Our target is a DUF3828 domain-containing protein from the Flavobacteriaceae, and the sequence used here may be just one domain of it. The site centres on a short strand and a proline-rich loop, with nonpolar side chains and several acidic ones close by.

The target's sequence is: MRNTLKIFGLILICFCACKNPKENTDSFTKTKQTETVESKIAILRNTEYNNWLEKNYGFKSWNPTDKDLNLVQEILDKAIDDKEFDFLKKPIKESIESYYRQYVPYVNKNGERLVEINAFCEILENPPSPENGINEWTKMDWHKEYVMVEDGGPCYWRITINIDTMEFKDLMVNGVA

We start from this 63-residue minibinder: MIRIRKINGKMEIRFITSDTTNVYVLDEDGNPLRYVIEYYDDDGNLIRREVYEWRDGKWVRID

The predicted pose of the binder on its target:
């Protein structure tokens, strides 16, 4: 039984990030390009999920620098070379960049700095909340809430990056029945 | 945390925090059906539960 994601009032969003060369009639082209790149990564720090990890496992949050994020990318490139992302459409690096990605930095029991990358190809909407007479769907606040979808196939995947050992582990791709 | 799963053709969306759990159920076409919010004390004990149904374009409390 195949279940598509029927909860999207989500418009089919053709997410080829469109950086169009001649659309730069004003400075807004620069803003658009910057927002497109940065709006697809959210670093979850000081969220309820970070607090839960610390309370339940002792996994403290940490603050990646730009250099640390470059190491994350370097390790992702290793995972690509090791064919871990062969489930994605080619070119693989561009496919990864088309996903919304939550980075969850935490320190494990060995004192190693990890980043979990939790990825999804679309931002789902919340149903209307119990507010008087208001019938509005809102995008989930994925900058603050860790989003776990239990199905949905290759739209949902995660991988763990260890920048202290320069290794990756635990690539998981959601199933499709 | 937000957890999303499909059960018997219906979509369940759960918003989980340290002191609340909000659960929405949608039908197979994505229409809202039910909403439940549960409140917990610092020890994790349930202290209040509110149940809503979607009626005429809004949530109506039924408990």
């Amino acid at each position: 039984m195949r279940n598509t994601l029927k909860i999207f009032g989500l418009i089919l969003i053709c997410f080829c990030a469109c950086k169009n060369p001649k659309e730069n009639t004003d400075s807004f082209t620069k803003t658009k390009q910057t927002e497109t790149v940065e709006s697809k990564i959210a670093i979850l720090r000081n969220t309820e999920y970070n607090n839960w990890l610390e309370k339940n496992y002792g996994f403290k949050s940490w603050n990646p620098t730009d250099k640390d994020l470059n190491l994350v990318q370097e390790i992702l490139d290793k995972a690509i070379d090791d064919k871990e992302f062969d489930f994605l459409k080619k070119p693989i690096k561009e496919s990864i960049e088309s996903y919304y990605r939550q980075y969850v930095p935490y320190v494990n029991k060995n004192g190693e700095r990890l980043v979990e990358i939790n990825a999804f190809c679309e931002i789902l909407e919340n149903p209307p909340s119990p507010e008087n007479g208001i019938n509005e769907w809102t995008k989930m606040d994925w900058h603050k809430e860790y989003v776990m979808v239990e199905d949905g196939g290759p739209c949902y995947w995660r991988i763990t990056i260890n920048i202290d050992t320069m290794e990756f582990k635990d690539l998981m791709v959601n199933g499709v029945a | 945390m937000i957890r999303i799963r499909k059960i018997n053709g219906k979509m369940e969306i759960r918003f989980i925090t340290s002191d609340t759990t909000n659960v929405y159920v949608l039908d197979e076409d994505g229409n809202p059906l039910r909403y439940v919010i549960e409140y917990y004390d610092d020890d994790g004990n349930l202290i209040r539960r509110e149940v809503y149904e979607w009626r005429d374009g809004k949530w109506v409390r039924i408990d």

Every structure and binding effect here is a prediction; none comes from measurement. In the starting model, the binder's first strand pairs with the target's backbone from Tyr146 to Glu150, while the face of its sheet meets the target's loop from Asn126 to Pro130. A script chooses changes to the binder, and each trial is compared with the best design so far.

Trial 1 changes Lys6 to Tyr, Ser18 to Gln and Tyr24 to Phe, and predicted affinity decreases. Originally, Lys6 grazes the target's Asp151, Ser18 makes a backbone hydrogen bond with its Glu48, and Tyr24 rests on its Pro127. The variant cannot be placed reliably, so we cannot tell which contact suffers.

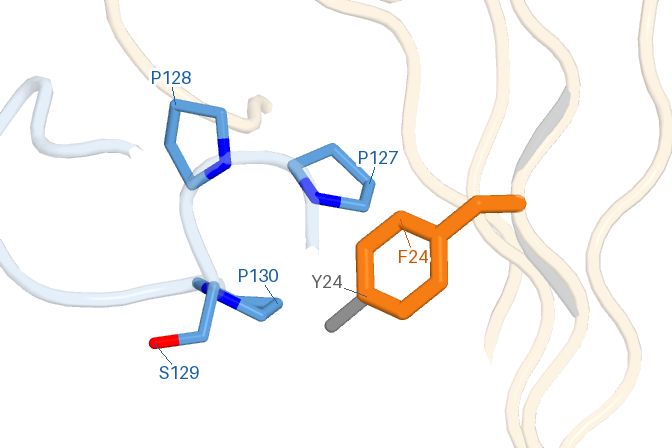
Tyr24 to Phe, overlaid on the earlier pose near target Pro127 to Pro130, with the old side chain gray, the new one orange and target residues blue. These views use one predicted model apiece and draw its polar contacts as dashes; a bond that most other predictions lack is treated as absent in the text.

In trial 2, Ile2 goes to Asp and Tyr52 to Lys. Computed binding goes down sharply. Ile2, in the paired strand, lies against the target's Met140, Glu145 and Val147, and Tyr52 covers its Pro130. No dependable pose emerges, but putting charges into these largely nonpolar contacts is plausibly costly.

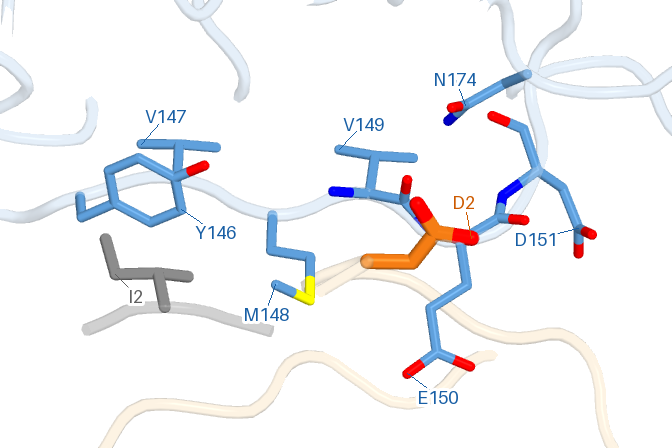
Ile2 to Asp, overlaid on the earlier pose beside target Tyr146 to Asp151.

Trial 3 takes Ile2 to Ala and Tyr24 to Leu, and the modelled interaction gets weaker. The pose is again uncertain. Alanine would fill less of the space by the target's Met140 and Val147, and leucine offers its Pro127 no flat ring; either loss could matter.

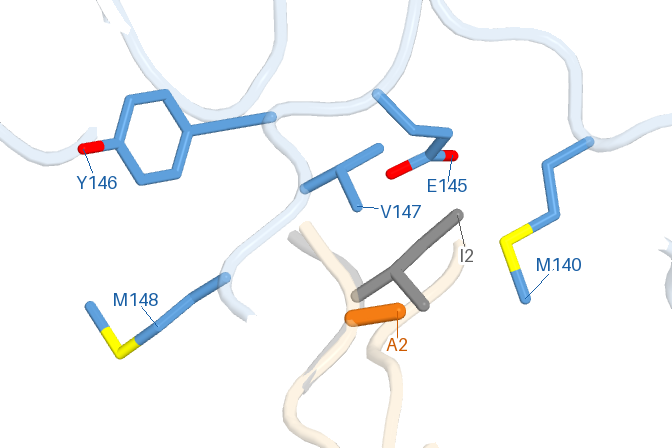
Ile2 to Ala, overlaid on the earlier pose near target Met140, Glu145 and Val147.

With Lys6 to Tyr, Phe15 to Arg and Leu26 to Phe in trial 4, predicted affinity decreases. In the starting design, Phe15 leans on the target's Asn126 and Leu26 on its Trp137. The variant has no trustworthy pose. Tyrosine at position 6 has now appeared in two setbacks, though never alone.

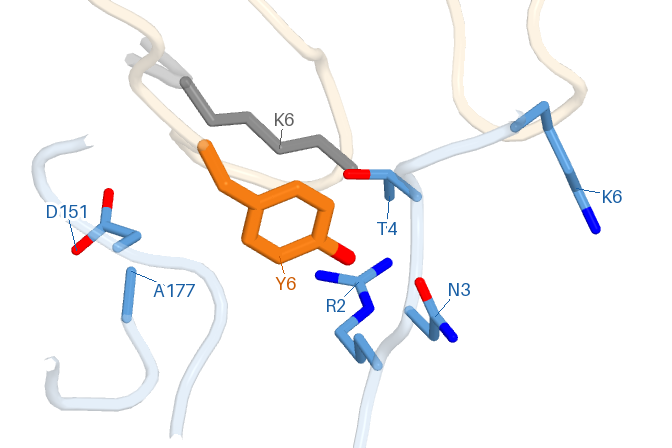
Lys6 to Tyr, with target Arg2, Thr4 and Asp151.

Trial 5 changes Arg3 to Lys and Glu28 to Arg. Computed binding goes down. Arg3 lies along the target's Met148 and forms a salt bridge with its Glu150, while Glu28 only brushes the target's Lys6. Lysine keeps the charge at position 3, and without a reliable pose the loss stays unexplained.

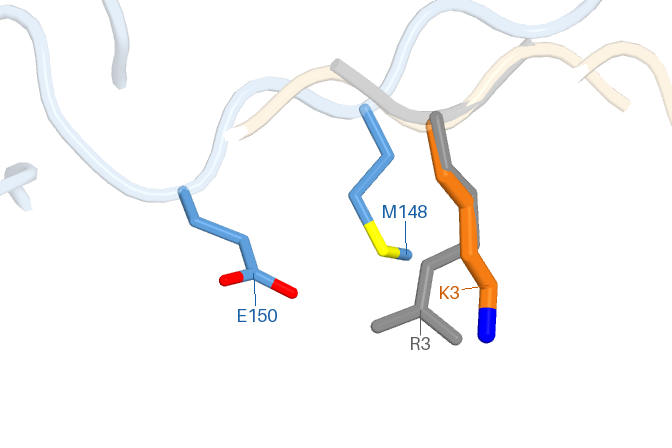
Arg3 to Lys, with target Met148 and Glu150.

For trial 6 we have Ile13 to Val and Trp54 to Phe, and the modelled interaction gets much weaker. Ile13 touches the target's Pro127 and Met140, and Trp54 sits on its Pro128. Both replacements are smaller and may leave gaps, although the model offers no firm pose to check.

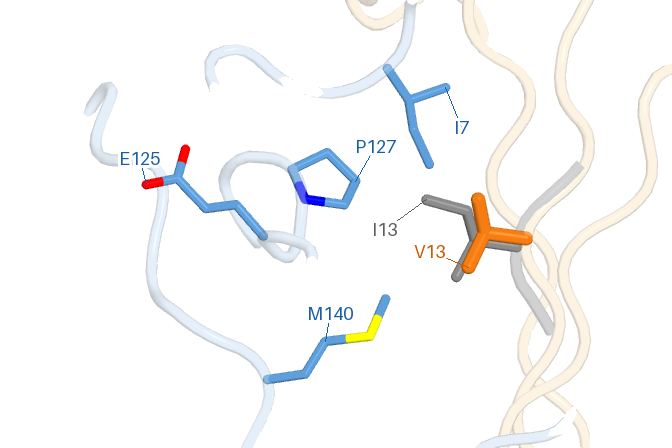
Ile13 to Val, overlaid on the earlier pose near target Pro127 and Met140.

Trial 7 brings Arg5 to His, Lys6 to Thr and Thr17 to Lys. Predicted affinity holds about steady. In a shifted pose, His5 hydrogen-bonds to the target's Glu150 and Thr6 to its Asp151, while Lys17 trades contact with its Glu48 for a salt bridge to its Glu145. Added polar contacts need not pay, perhaps because these groups must give up water to make them.

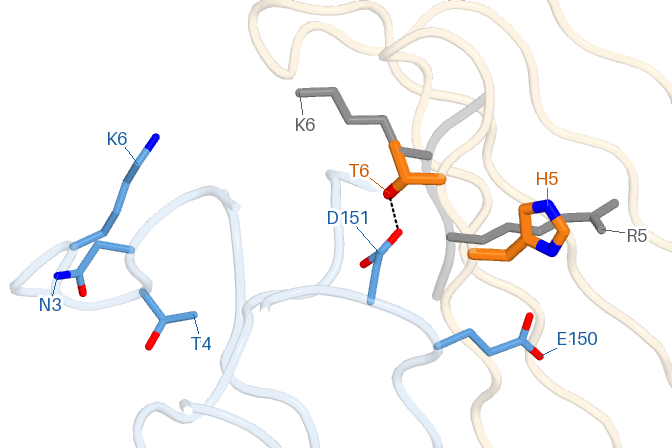
Lys6 to Thr and Arg5 to His, with target Glu150 and Asp151.

Trial 8 changes Ile4 to Val and Thr17 to Tyr, and computed binding goes up. Val4 keeps the backbone pairing and the contact with the target's Val149, but now meets its Leu124 instead of its Met140. Tyr17 still touches the target's Glu48 and also reaches its Glu145, with both packing and a hydrogen bond. As the pose shifts, the binder's Tyr35 gains a hydrogen bond to the target's Glu131. Either change could be responsible, and both are carried forward.

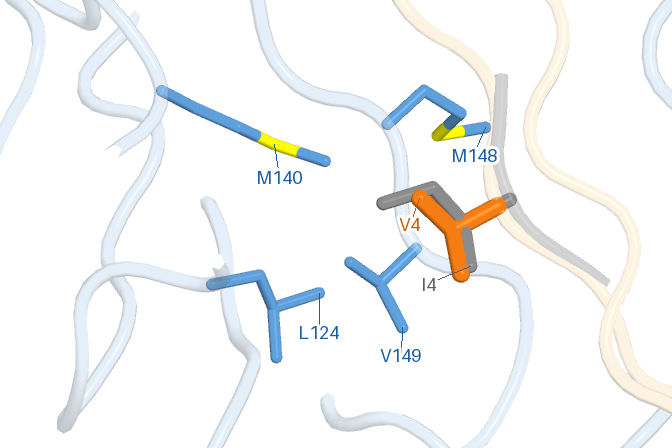
Ile4 to Val, with the old binder overlaid on the new pose near target Leu124, Met140 and Val149.

In trial 9, Phe15 goes to Tyr and Gly30 to Lys. The modelled interaction gets stronger. The ring at position 15 stays against the target's Asn126, now adding a hydrogen bond to it and touching the target's Glu145 in an adjusted pose. Position 30 only skims the target's Trp137, before and after. The new hydroxyl is the likelier explanation, though it is not tested alone, and we keep both changes.

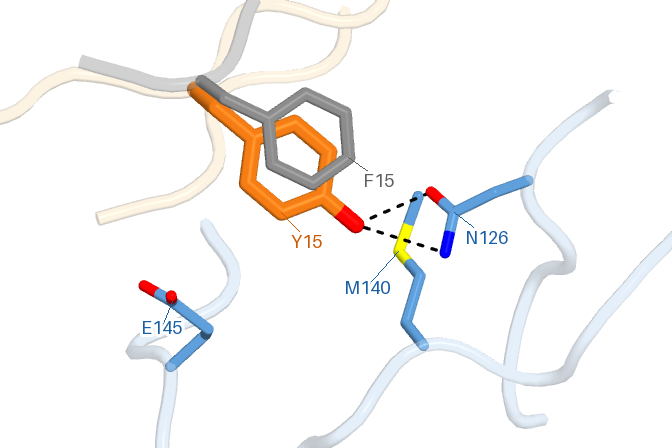
Phe15 to Tyr, with target Asn126, Met140 and Glu145.

Trial 10 takes Arg5 to Lys and Asp29 to Gln, and computed binding hardly moves. Lysine lies against the target's Glu150 as arginine does, and position 29 makes no lasting contact either way. Neither change is kept.

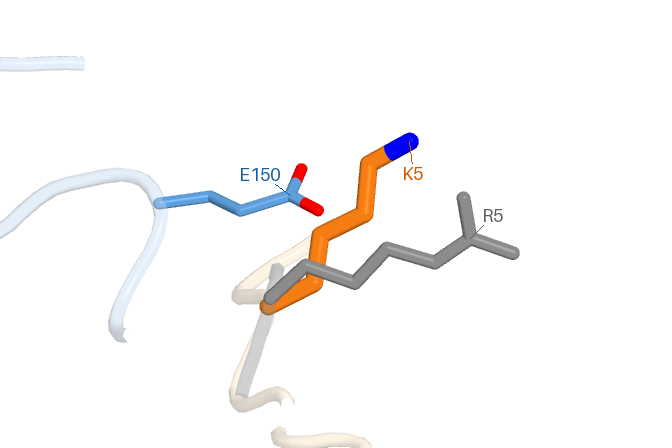
Arg5 to Lys, with target Glu150.

Trial 11 combines Arg5 to Lys, Ile13 to Val and Asn31 to Asp. Predicted affinity decreases steeply. The contacts do not explain it: Lys5 still meets the target's Glu150, Val13 still meets its Met140, and position 31 stays clear. Since Lys5 was just tolerated and Val13 also featured in trial 6, suspicion falls on the valine, but Asp31 is not ruled out.

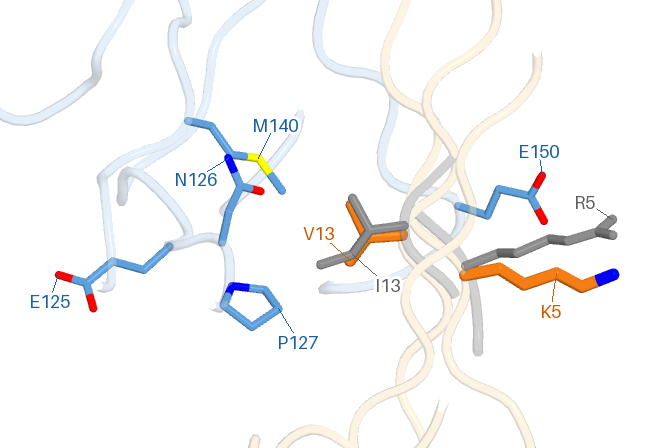
Ile13 to Val and Arg5 to Lys, with target Pro127, Met140 and Glu150.

With Val4 to Arg and Asn22 to Glu in trial 12, the modelled interaction gets far weaker. Val4 nestles against the target's Leu124 and Val149, and Asn22 hydrogen-bonds to its Glu131. The variant's pose is uncertain, but we can infer two problems: a long charged chain in a nonpolar spot, and an acid facing an acid.

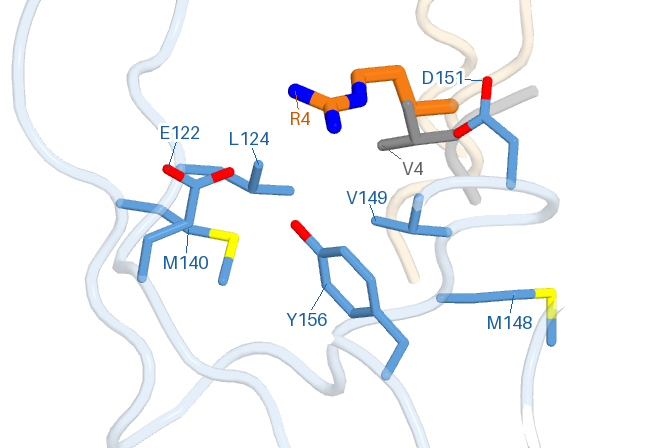
Val4 to Arg, with target Leu124, Met140 and Val149.

Trial 13 changes Lys6 to Arg, Ile37 to Lys and Gly44 to Asp, and predicted affinity increases. Where Ile37 only grazed the target's Glu131, Lys37 lies against it and forms a salt bridge. Arg6 remains marginal at the target's Asp151, and Asp44 now brushes its Met1 and Arg2. The pose shifts, bringing the binder's Ile16 onto the target's Thr4. The charge pairing is an appealing explanation, though we cannot separate the three changes. All are carried forward.

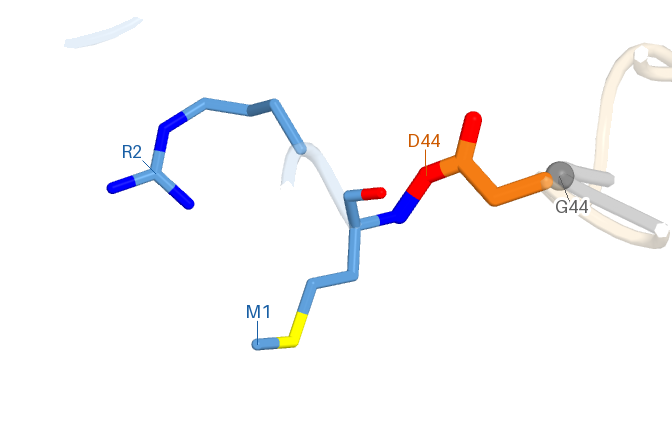
Gly44 to Asp, with the old binder overlaid on the new pose near target Met1 and Arg2.

In trial 14, Lys30 goes to Arg, Tyr35 to Phe and Trp54 to Tyr. Computed binding goes down. Phe35 still covers the target's Pro130 but lacks the hydroxyl that bonded to its Glu131, and Tyr54 scarcely reaches the target's Pro128, where tryptophan sat firmly. Arg30 makes only glancing contacts. The pose also moves, pulling the binder's Tyr17 from the target's Glu145, so several losses may add up.

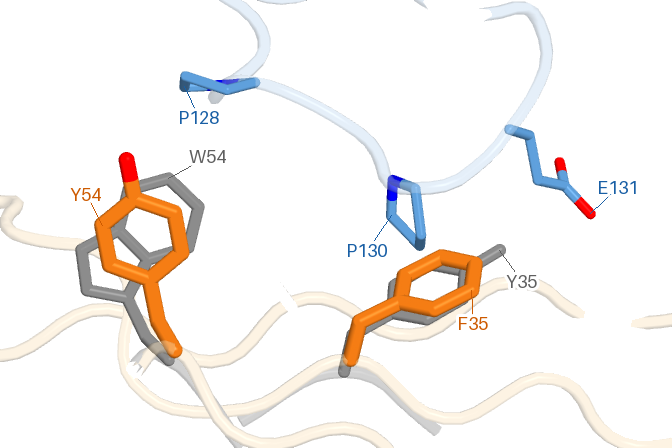
Tyr35 to Phe and Trp54 to Tyr, with target Pro128, Pro130 and Glu131.

Trial 15 brings Thr21 to Ile, Asn22 to Arg and Glu28 to Ser, and the modelled interaction stays much the same. None of the three has a steady contact in the best design so far. Afterwards, Ile21 only skims the target's Arg2, and Arg22 its Ser129 and Glu131, probably too lightly to matter.

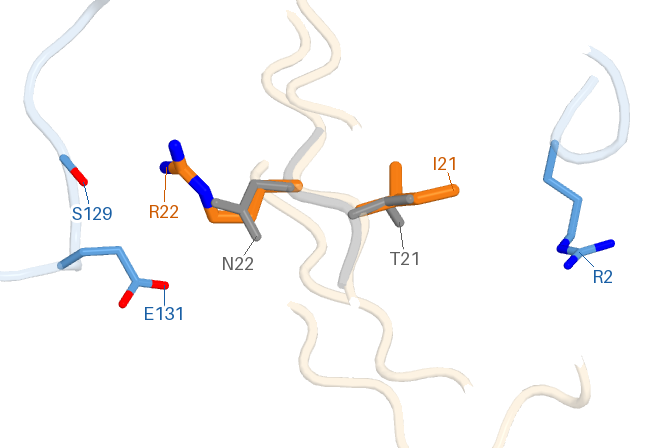
Asn22 to Arg and Thr21 to Ile, with target Arg2, Ser129 and Glu131.

For trial 16 we have Leu26 to Pro and Tyr52 to Phe. Predicted affinity decreases greatly, and no reliable pose remains. Leu26 normally touches the target's Pro127 and Trp137, and Tyr52 its Pro130. Proline lacks a backbone NH and may disrupt the binder's third strand, though the lost hydroxyl at position 52 could also contribute.

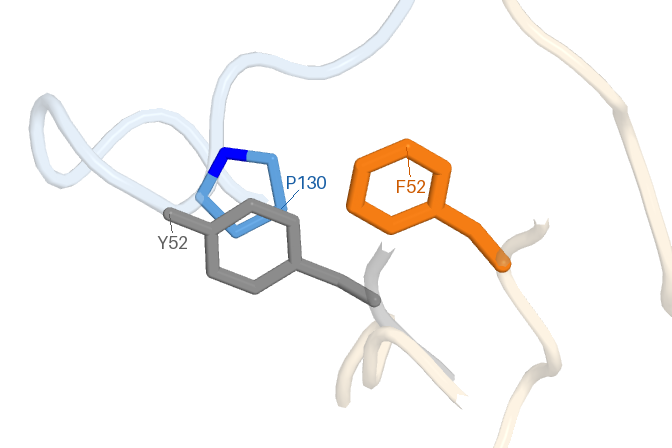
Tyr52 to Phe, with target Pro130.

Trial 17 changes Pro32 to Leu and Tyr40 to Phe, leaving computed binding essentially level. Leu32 keeps the contact with the target's Trp137 and adds its Pro128, while position 40 stays out of contact. Other packing is lost, including the binder's Ile2 against the target's Val147, so gains and losses may cancel.

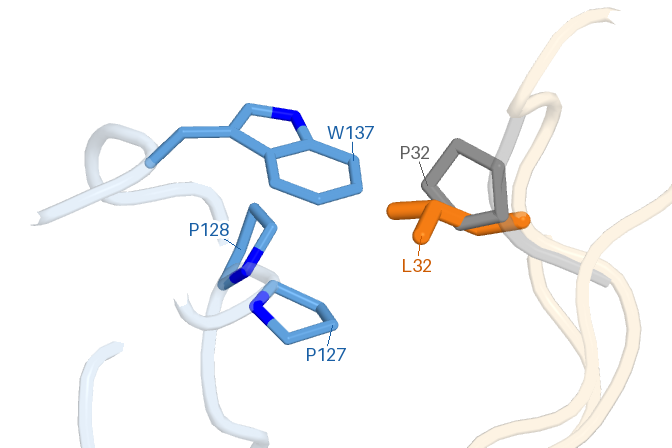
Pro32 to Leu, with target Pro127, Pro128 and Trp137.

In trial 18, Arg3 goes to Val and Lys37 to Arg. Predicted affinity is about unchanged. Arg37 preserves the salt bridge with the target's Glu131. Val3 gives up the one with its Glu150 and only grazes its Met148. That bridge therefore looks dispensable here, which cautions against blaming position 3 for trial 5.

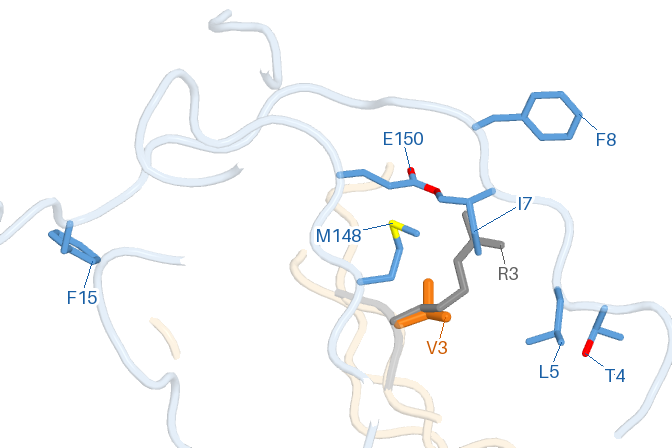
Arg3 to Val, with target residues including Met148 and Glu150.

Trial 19 takes Tyr15 to Ser and Trp54 to Phe, and the modelled interaction gets weaker. Ser15 loses both packing and the hydrogen bond at the target's Asn126, and Phe54 lets go of its Pro128. In the shifted pose, the binder's Trp59 also loses its hydrogen bond to that proline's backbone. The smaller side chains seem unable to span the gap.

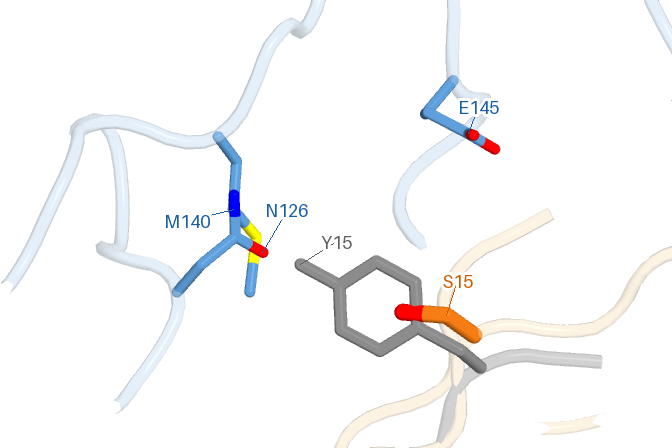
Tyr15 to Ser, with target Asn126, Met140 and Glu145.

The best design overall comes from trial 13. It carries Ile4 to Val, Lys6 to Arg, Phe15 to Tyr, Thr17 to Tyr, Gly30 to Lys, Ile37 to Lys and Gly44 to Asp. Its predicted affinity is far above that of the start, and its interface is modelled with confidence.

Its sequence is: MIRVRRINGKMEIRYIYSDTTNVYVLDEDKNPLRYVKEYYDDDDNLIRREVYEWRDGKWVRID

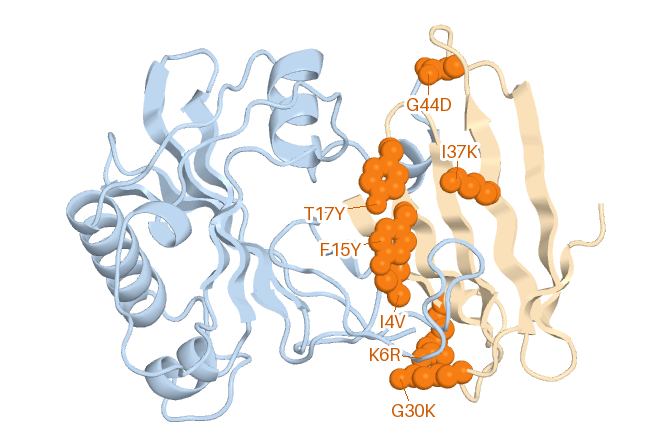
The whole final complex, with the target pale blue, the binder pale orange and side chains that differ from the start as orange spheres.

So what does this target want? Remembering that the changes always came in groups, the predictions favor a binder strand paired with the target's Tyr146 to Glu150, with branched nonpolar side chains at binder positions 2 and 4. Beside it, they favor Ile13 against the target's Met140 and Leu26 against its Pro127 and Trp137. They also favor broad aromatic rings over the target's prolines, supplied by Tyr24, Tyr35, Tyr52, Trp54 and Trp59.

At the polar rim, the favored designs use Tyr15 and Tyr17 to pack and hydrogen-bond at the target's Asn126 and Glu145, respectively. The target's Glu131 suits the hydroxyl of Tyr35 and a positive charge at binder position 37, though the binder's Glu50 remains close by with a like charge. Binder positions 3, 5 and 32 appear more forgiving. The predictions argue against charges at positions 2 and 4, smaller side chains at 13, 15 and 54, proline within a strand, and further acids facing the target's Glu131.